Reading a nanobody interface on the ribosomal protein bS6c

The surface in question is a mostly greasy patch on neighboring strands of the target, with a few polar and charged groups around it and a loop near the end of the chain alongside. The target is small ribosomal subunit protein bS6c from Phaeocystis, possibly just one domain of it, and the binder is a nanobody, a single antibody domain that makes contact mainly through its three CDR loops. Every structure and every verdict below is a model's prediction, not a laboratory result.

Target sequence: MRKELELYEIILLLDPNLIDNEVNNKIEFYQEFLMGKGSKVMVQNQGRKGLSYAIKKFEAANFIQIVFLGNGKLINLLNSTIRRDERVLRHIVTKLNKTF
Starting nanobody: QVQLQESGGGLVMTGGSLRLSCAVSGRTDSIFLYAWFRQAPGKEREFVSGMINGSTFIYSADSVKDRFTISRDKTKNTVYLQMNSLKPEDTAVYYCAASQKADLDYPRREEDFKYWGQGTQVTVSS

Backbone model:
């Protein structure tokens, strides 16, 4: 049986020292990663924002918001990929809604 | 069923600001998107701004993206459109809309939305 796809949101906090082209390349990478696994994706670059406390000695980050369809297997693959990416300072995954 | 009711329209001078409200009632837990549309006299209804329910994800028409902000107060079940730096070309009837379909293609067409309010008039004078 196929598992139902659910709606997820991920916020990526990227290295604030990335220039615009490098940020766009990261956006494309994660977008293509998710779409390559059969997901549908919407992405918003929320820009560079200050942090309320430092993360890995950075006081700001580039905030990328991604909404996608997925399941637990895709989330595990995504988490593994993100943990290997030194340019991602932190990420937050939230399940938005159950079924539409 | 979902019901939408707009308020807050009126007459405002060029360069001014106005905040529209959309009271939402009914089965709101199943809504995926909220949006604002507008229709100027003699023109087709056009997308203004949208948001994913339960998220800060918003997207807007290029003509308003730096001036208008959609938001929602979950406690009041109310969707807002904050309109700043208003221009005469913003004069229109503004409609609140909602959709339960989770299409991730940046929905912005009238047919993408099932529920509609009756509209509120905004008039921007010089």
């Amino acid at each position: 049986m196929r598992k139902e796809l659910e709606l997820y949101e991920i916020i990526l906090l990227l290295d604030p020292n990335l220039i615009d082209n490098e940020v766009n390349n990261k956006i494309e990478f994660y977008q293509e990663f998710l779409m390559g696994k059969g997901s549908k994706v919407m992405v918003q670059n929320q820009g560079r924002k200050g942090l309320s406390y430092a993360i890995k000695k950075f006081e700001a980050a580039n905030f990328i918001q991604i909404v996608f369809l997925g399941n637990g297997k895709l989330i595990n693959l995504l988490n593994s990929t993100i943990r290997r990416d030194e340019r991602v300072l932190r990420h937050i995954v939230t399940k938005l809604n159950k079924t539409f | 069923q979902v019901q939408l009711q707009e308020s807050g329209g009126g007459l405002v001078m060029t360069g001014g600001s106005l905040r529209l409200s959309c009271a939402v009632s009914g089965r709101t837990d199943s809504i995926f998107l909220y949006a604002w549309f507008r229709q100027a006299p003699g023109k087709e209804r056009e997308f203004v701004s949208g948001m994913i329910n339960g998220s800060t994800f918003i997207y807007s028409a290029d003509s308003v993206k730096d001036r208008f902000t959609i938001s929602r107060d979950k406690t009041k079940n109310t969707v807002y459109l904050q309109m700043n730096s208003l221009k005469p070309e913003d004069t229109a009837v503004y409609y609140c809309a909602a959709s339960q379909k989770a299409d991730l293609d940046y929905p912005r067409r009238e047919e993408d939305f099932k529920y509609w309010g009756q509209g509120t008039q905004v008039t921007v004078s010089s």

Numbering simply counts along each chain, so it won't match the usual antibody schemes. In the starting model, binder F57 covers target M42, V43, Q44, Q65 and V67, and binder L104 covers target L7, K40, M42, V67 and F68. Binder I52 rests against M42 and V67, and F32 against L7. The polar contacts are S55 to E9, T56 to Q65, the backbone of I58 to Q44, and Y106 to the backbone of V43, with Y106 also lying against M42.

Each design below is compared with the best one so far, which I'll call the incumbent. A design that beats it takes its place and passes on its mutations; otherwise they are dropped. Mutations arrive in groups, so credit or blame is usually shared.

Design 1 is F to Y at position 57 with I to L at position 58. It looks like a far worse binder than the incumbent, according to the prediction. F57 starts out against M42, V43, Q44, Q65 and V67, while I58 contributes a backbone hydrogen bond to Q44. The model doesn't settle on a placement for the new version, so there are no new contacts to compare, and the old ones don't say which mutation hurts. The starting design stays.

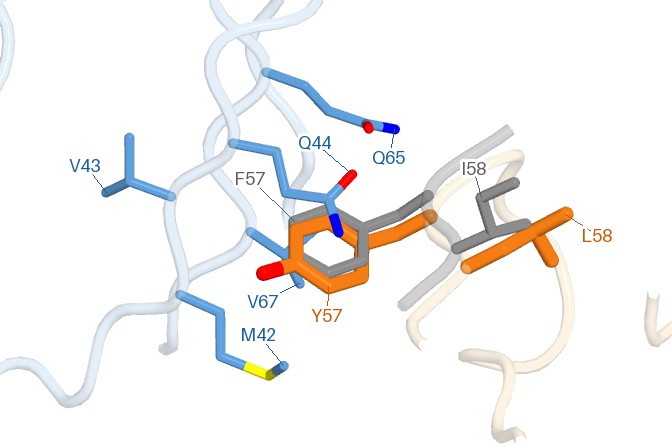
Close-up of F to Y at position 57 and I to L at position 58, old side chains gray, new ones orange, and target residues M42, V43, Q44, Q65 and V67 blue. The close-ups each come from a single predicted structure, whose polar contacts are dashed; the text goes by what most predictions agree on, which may be fewer bonds.

Design 2 is Y to V at position 34 with Y to R at position 106. Its grip on the target is predicted to be tighter than before. Y34 has no steady contact with the target, but V34 rests against F100. Y106 gives up its place on M42 and its hydrogen bond to the backbone of V43, and R106 finds nothing steady in return. Elsewhere, binder V24 and I31 now also touch F100, and T28 forms a backbone-to-backbone hydrogen bond with it. My inference is that greasy valine suits an aromatic neighbor, and that the gains around F100 outweigh the loss at 106. Both mutations carry forward.

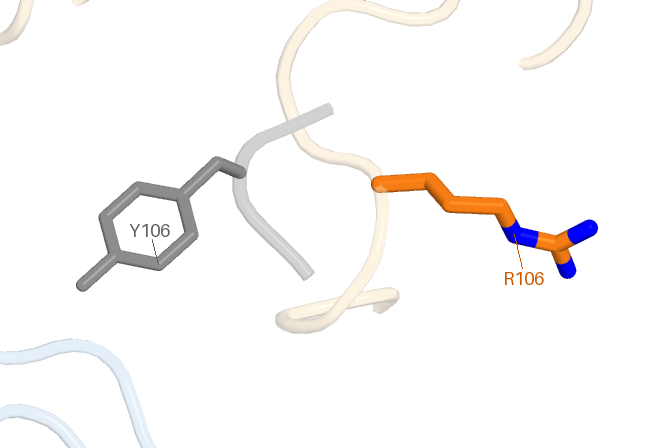
Close-up of Y to R at position 106, with the old binder laid onto the new pose and no target residue near enough to be drawn.

Design 3 is D to Q at position 29 with G to R at position 54. Binder against target, it is a large predicted regression from the incumbent. Position 29 only grazes K98 and T99, before and after. G54 sits lightly near L96 and N97, whereas R54 lies against N97 and hydrogen-bonds to the backbone of T99 and F100. Those gains come with losses: T28's backbone bond to F100, S55's hydrogen bond to Q65, and V79's contact with F100. Probably the bulky arginine disturbs its neighbors more than it helps, though Q29 could share the blame. Neither mutation is kept.

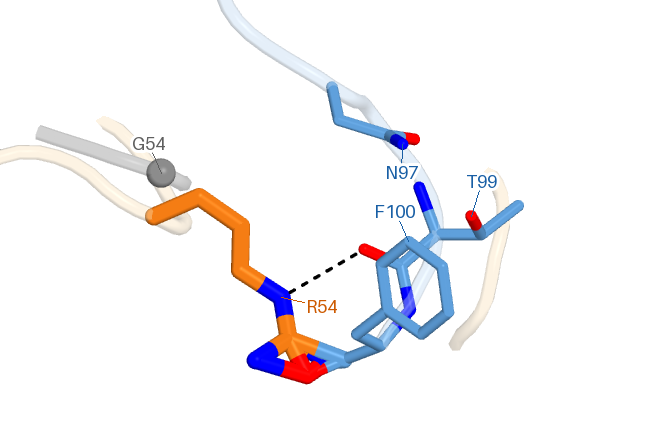
Close-up of G to R at position 54, with target residues N97, T99 and F100.

Design 4 is I to Y at position 31, G to T at position 54 and I to V at position 58. It looks like a far worse binder than the incumbent, again as a prediction. In the incumbent, I31 touches F100 and shares a backbone-to-backbone hydrogen bond with K98, G54 skims L96 and N97, and I58 holds Q44 through its backbone. The variant has no placement the model trusts, so its contacts can't be read. One possibility is that position 54 has little room for any side chain, but three mutations change together here. The incumbent stands.

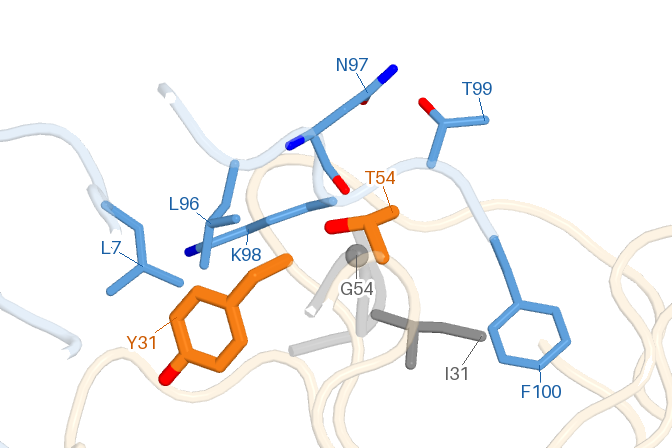
Close-up of I to Y at position 31 and G to T at position 54, with the variant laid onto the earlier design's pose and target residues L7, L96, N97, K98, T99 and F100 drawn.

Design 5 is D to S at position 29 with N to A at position 53. Its computed grip on the target is looser than before. S29 grazes K98 and T99 just as D29 does. The visible change is at 53, where asparagine hydrogen-bonds to the backbone of K98 and lies against F100, while alanine merely skims N97, K98 and F100. Alanine's side chain can't hydrogen-bond, which explains the lost contact and may explain the drop. The incumbent is unchanged.

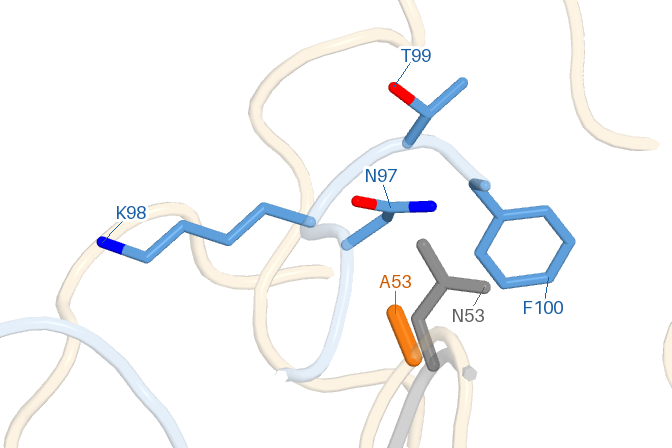
Close-up of N to A at position 53, with target residues N97, K98, T99 and F100.

Design 6 is I to F at position 52 with T to Q at position 56. Binder against target, the model calls it a large regression from the incumbent. F52 keeps I52's contacts with M42 and V67 and adds L7, which looks good on paper. T56, however, has a hydrogen bond to Q65, and the longer Q56 only brushes E9 and Q65. The lost hydrogen bond is the likelier cost, although a poor fit of the larger F52 can't be excluded. Both mutations are dropped.

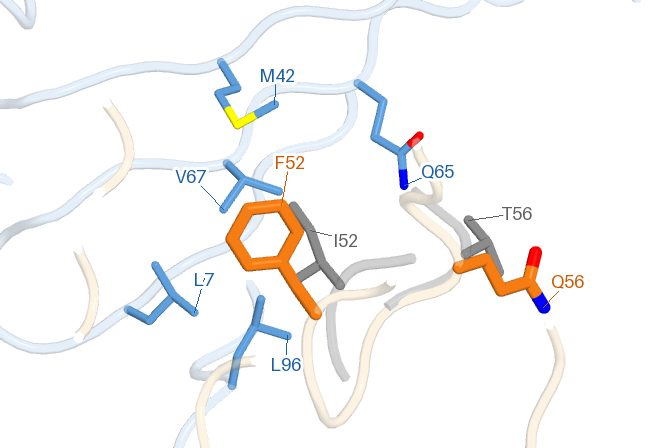
Close-up of I to F at position 52 and T to Q at position 56, with target residues L7, M42, Q65, V67 and L96.

Design 7 is T to P at position 56 with Y to L at position 59. It looks like a far worse binder than the incumbent, as modelled. T56 hydrogen-bonds to Q65 and Y59 sits against M42, but the model gives no dependable placement for the replacements. Proline's side chain has no hydroxyl, so it can't replace threonine's bond to Q65, which may be part of the problem. How much Y59 matters can't be separated out. The incumbent remains.

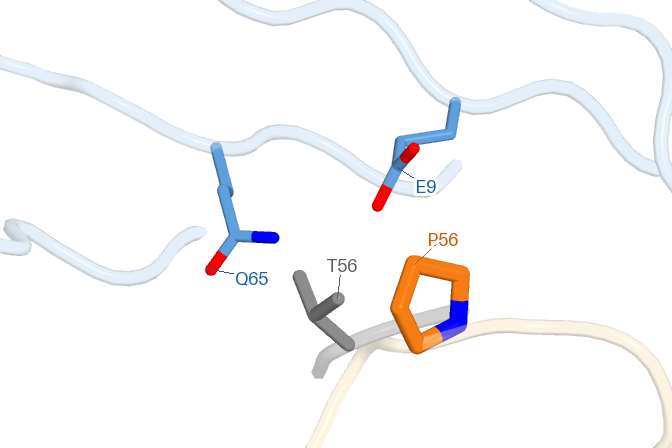
Close-up of T to P at position 56, with target residues E9 and Q65.

Design 8 is S to Y at position 30, A to S at position 102 and P to L at position 107. Its grip on the target is predicted to be looser than before. Yet the contacts hardly move. Y30 grazes K98 as S30 does, S102 adds a light touch on K98 to the one on L69, and L107 stays against M42 as P107 does. L104 trades V41 for L69. Nothing in that list explains the drop. None of the three is kept.

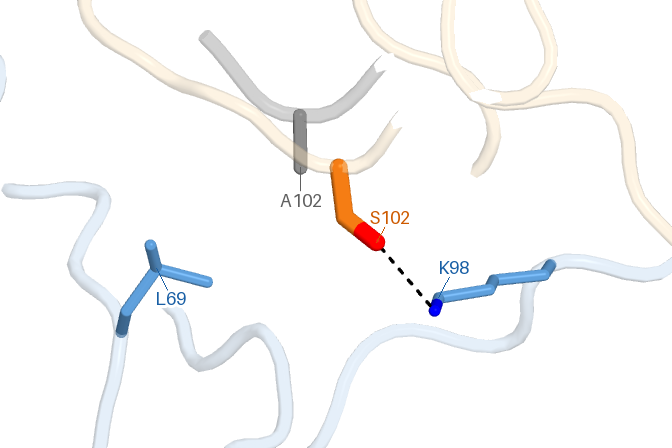
Close-up of A to S at position 102, with target residues L69 and K98.

Design 9 is F to T at position 32 with D to V at position 112. Binder against target, it is a predicted improvement on the incumbent. F32 rests on L7, while T32 sits against K98 instead. Position 112 has no steady contact either way, so any effect it has is indirect. Threonine is smaller and more polar than phenylalanine, which may suit a spot beside a lysine, but the contacts alone don't prove the point. Both mutations carry forward.

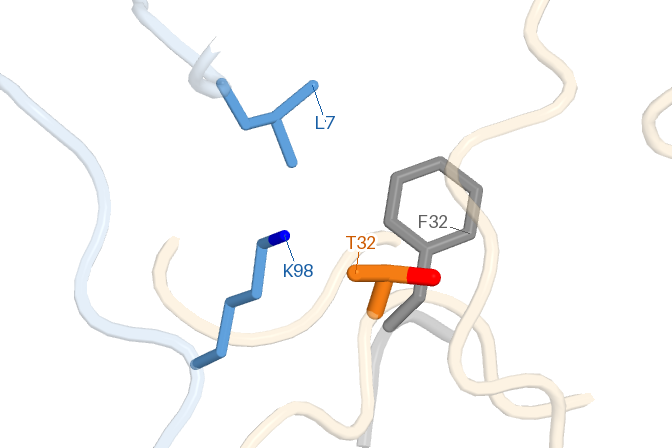
Close-up of F to T at position 32, with target residues L7 and K98.

Design 10 is N to G at position 53 with F to Y at position 57. It looks like a worse binder than the incumbent, by the model's reckoning. Y57 keeps all five of F57's neighbors (M42, V43, Q44, Q65 and V67) and adds a hydrogen bond to the backbone of V43. G53, though, loses N53's hydrogen bond to the backbone of K98 and its contact with F100, leaving only light touches on L7, L96 and N97. S55 also lets go of Q65. Glycine has no side chain to bond with, so the losses plausibly outweigh the one gain. The incumbent stays.

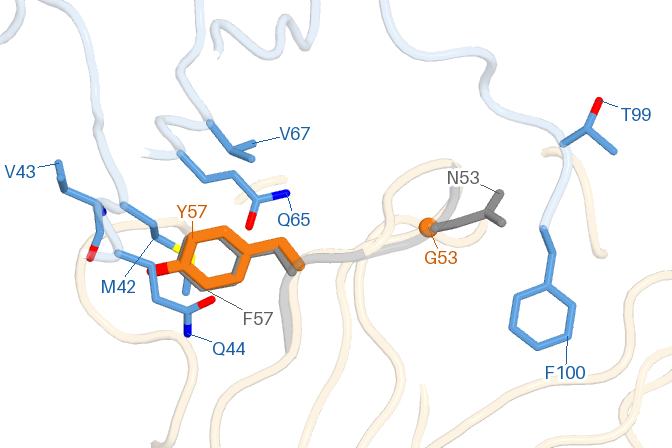
Close-up of F to Y at position 57 and N to G at position 53, with target residues M42, V43, Q44, Q65, V67, T99 and F100.

Design 11 is S to I at position 30, Y to G at position 59 and D to N at position 105. Its grip on the target is predicted to be much looser than before. S30 only skims K98, but Y59 lies against M42 and D105 forms a salt bridge with K40. The model can't place the variant reliably. Asparagine is neutral and can't keep a salt bridge, so that loss probably contributes, alongside whatever the other two do. All three are dropped.

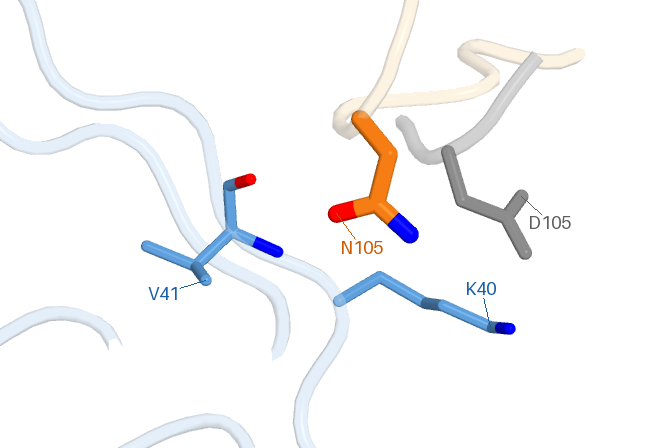
Close-up of D to N at position 105, with target residues K40 and V41.

Design 12 is T to S at position 28, S to R at position 30 and L to Q at position 104. Binder against target, it is a large computed regression from the incumbent. S28 keeps the backbone bond to F100. R30 lies against K98 and bonds to it backbone to backbone, but brings a second positive charge close to that lysine. L104 covers L7, K40, V41, M42, V67 and F68, and Q104 keeps only L7 and M42. A polar side chain on a mostly greasy patch is the likeliest trouble, with R30 a possible accomplice. The incumbent stands.

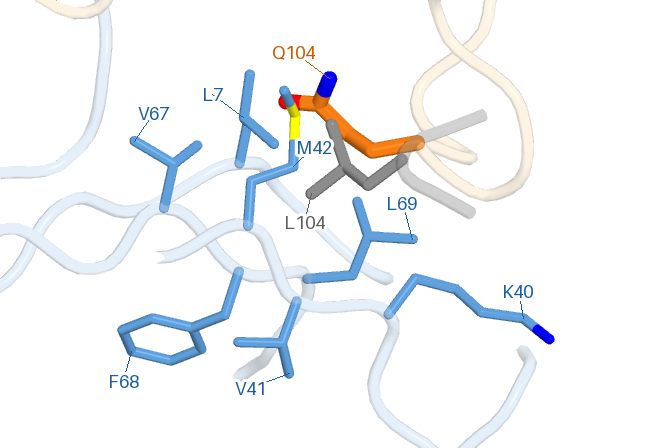
Close-up of L to Q at position 104, with target residues L7, K40, V41, M42, V67, F68 and L69.

Design 13 is I to L at position 31 with L to V at position 104. It looks like a far worse binder than the incumbent, in the model's view. L31 still touches F100, as I31 does, but T28's backbone bond to F100 disappears. V104 holds L7, K40 and M42 and loses V41, V67 and F68. Valine is greasy but smaller than leucine, so it probably covers too little, though L31 may add to the damage. Neither is kept.

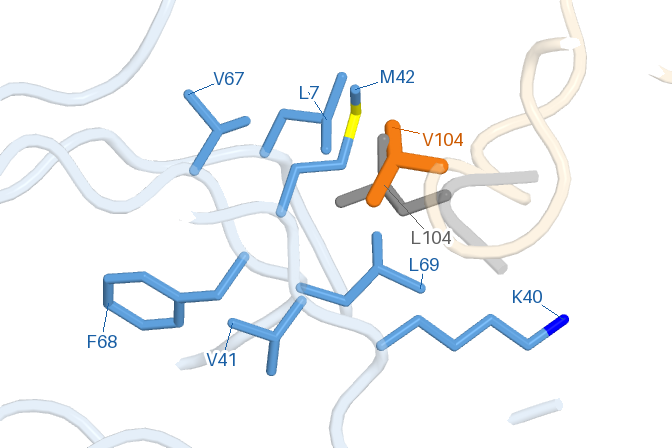
Close-up of L to V at position 104, with target residues L7, K40, V41, M42, V67, F68 and L69.

Design 14 is S to Y at position 30 with D to N at position 103. Its grip on the target is predicted to be about as tight as before. Y30 now lies against K98 and bonds to it backbone to backbone, where S30 only grazes it. N103 loses D103's light touch on K40. Also gone are T28's backbone bond to F100, N53's hydrogen bond to the backbone of K98, and V79's contact with F100. Gains and losses may simply cancel. The incumbent keeps its place.

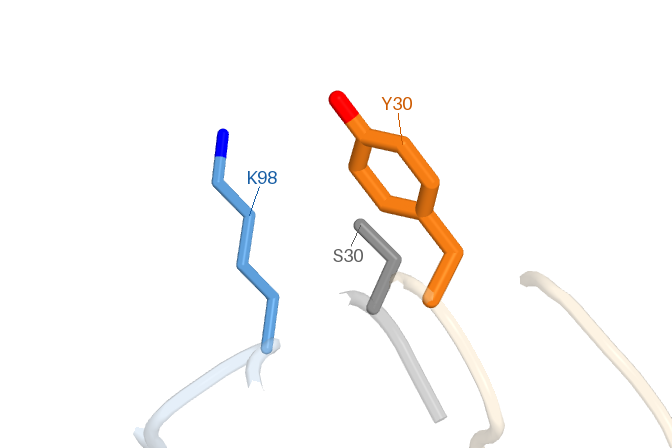
Close-up of S to Y at position 30, with target residue K98.

Design 15 is D to L at position 29 with T to R at position 56. Binder against target, it is a predicted regression from the incumbent. L29 grazes K98 and T99, exactly as D29 does. T56 gives up its hydrogen bond to Q65, and R56 only brushes E9 and Q65. T28's backbone bond to F100 is lost too. The much larger arginine seems a poor stand-in for compact threonine, though L29 isn't cleared. Both are dropped.

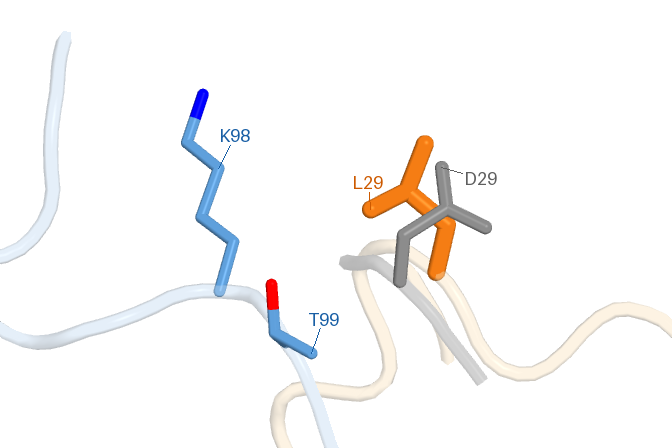
Close-up of D to L at position 29, with target residues K98 and T99.

Design 16 is I to L at position 52 with L to I at position 104. It looks like a worse binder than the incumbent, as predicted. L52 keeps I52's contact with V67 and adds L96, and I104 touches the same six residues as L104. T28 swaps its backbone bond to F100 for side-chain contact with it, and V79 lets go of F100. Isoleucine and leucine are equally greasy and differ only in shape, and the contacts don't explain the result. The incumbent remains.

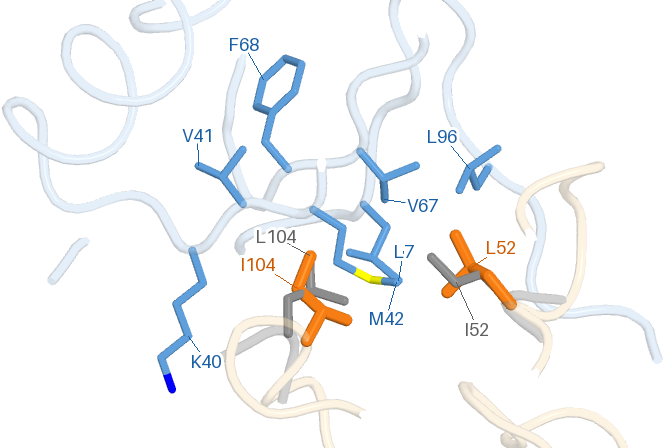
Close-up of L to I at position 104 and I to L at position 52, with target residues L7, K40, V41, M42, V67, F68 and L96.

Design 17 is D to S at position 29, S to D at position 99 and D to N at position 103. Its grip on the target is predicted to be tighter than before. The contacts give little reason why. S29 grazes K98 but no longer T99, position 99 has no steady contact before or after, and N103 brushes K40 as D103 does. T28 exchanges its backbone bond to F100 for side-chain contact, and V79 loses F100. I'd leave this one unexplained. All three mutations carry forward.

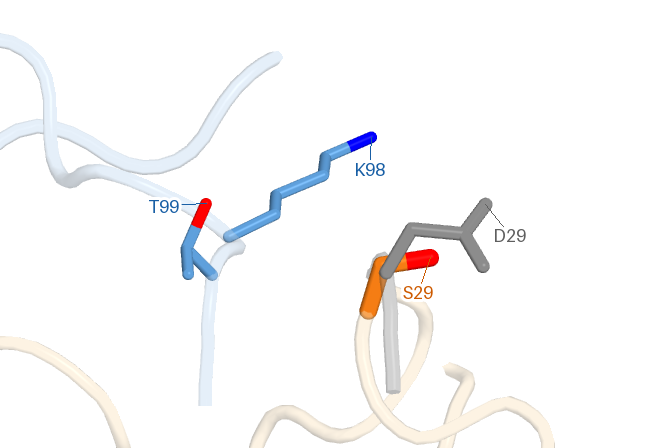
Close-up of D to S at position 29, with target residues K98 and T99.

Design 18 is N to A at position 53 with I to T at position 58. Binder against target, the model sees no real change from the incumbent. A53 loses the hydrogen bond to the backbone of K98 and only skims L96 and F100. T58 keeps the bond to Q44, as you'd expect when the backbone makes it. V79 regains F100, which may offset part of the loss at 53. The incumbent is kept.

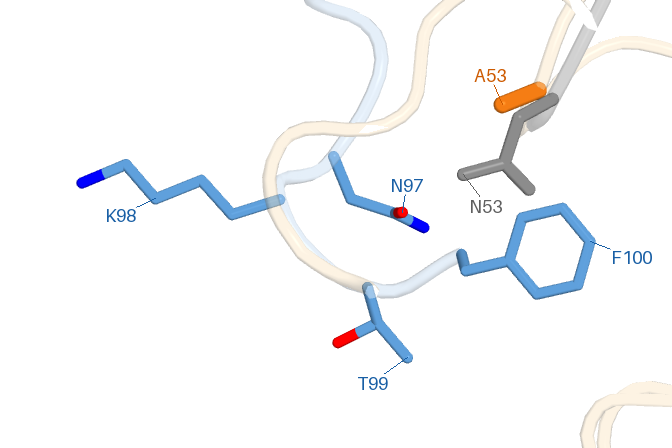
Close-up of N to A at position 53, with target residues N97, K98, T99 and F100.

The overall best is therefore design 17, predicted to be a far better binder than the starting nanobody. It carries seven mutations: D to S at 29, F to T at 32, Y to V at 34, S to D at 99, D to N at 103, Y to R at 106 and D to V at 112.

Final nanobody: QVQLQESGGGLVMTGGSLRLSCAVSGRTSSITLVAWFRQAPGKEREFVSGMINGSTFIYSADSVKDRFTISRDKTKNTVYLQMNSLKPEDTAVYYCAADQKANLDRPRREEVFKYWGQGTQVTVSS

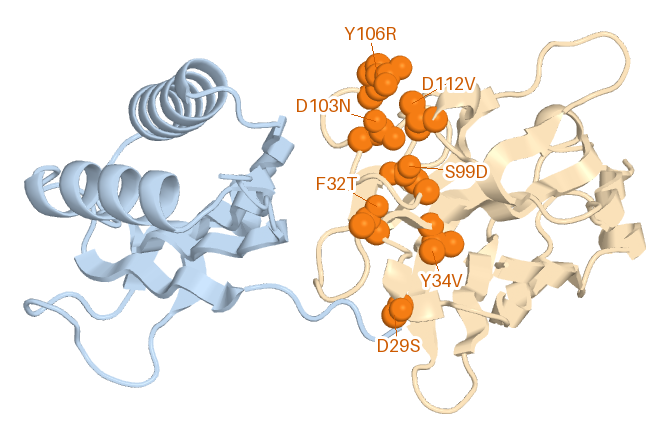
The whole final complex, target pale blue and binder pale orange, with the side chains that differ from the start shown as orange spheres.

So what does this target want from a binder? The predictions favor a greasy core. L104 sits over L7, K40, V41, M42, V67 and F68, and Q, V and I there all come out lower. F57 covers M42, V43, Q44, Q65 and V67, and both designs with Y fall. I52 rests on M42 and V67, and neither F nor L does better. Y59 lies on M42, and both designs that replace it drop sharply. None of these was tested alone, so treat them as strong hints.

Around that core, the predictions favor small, well-matched polar groups. T56 bonds to Q65, and Q, P and R all do worse in its place. S55 reaches E9 and Q65. D105 pairs with K40, and its one replacement, in a group of three, fares badly. N53 is less certain: it bonds to the backbone of K98, yet one design with A there drops and another holds level.

F100 wants greasy company, which V24, I31 and V34 supply, with T28, N53 and R72 close by. T32 is in both later incumbents, though its contact moves from K98 to L7, so its role is unsettled. Position 29 matters more for its partners than for itself, since serine appears in both a losing and a winning design.

What to avoid, as far as the predictions go: side chains at G54, where both R and T come with large drops; polar or undersized replacements at 104; and extra positive charge near K98.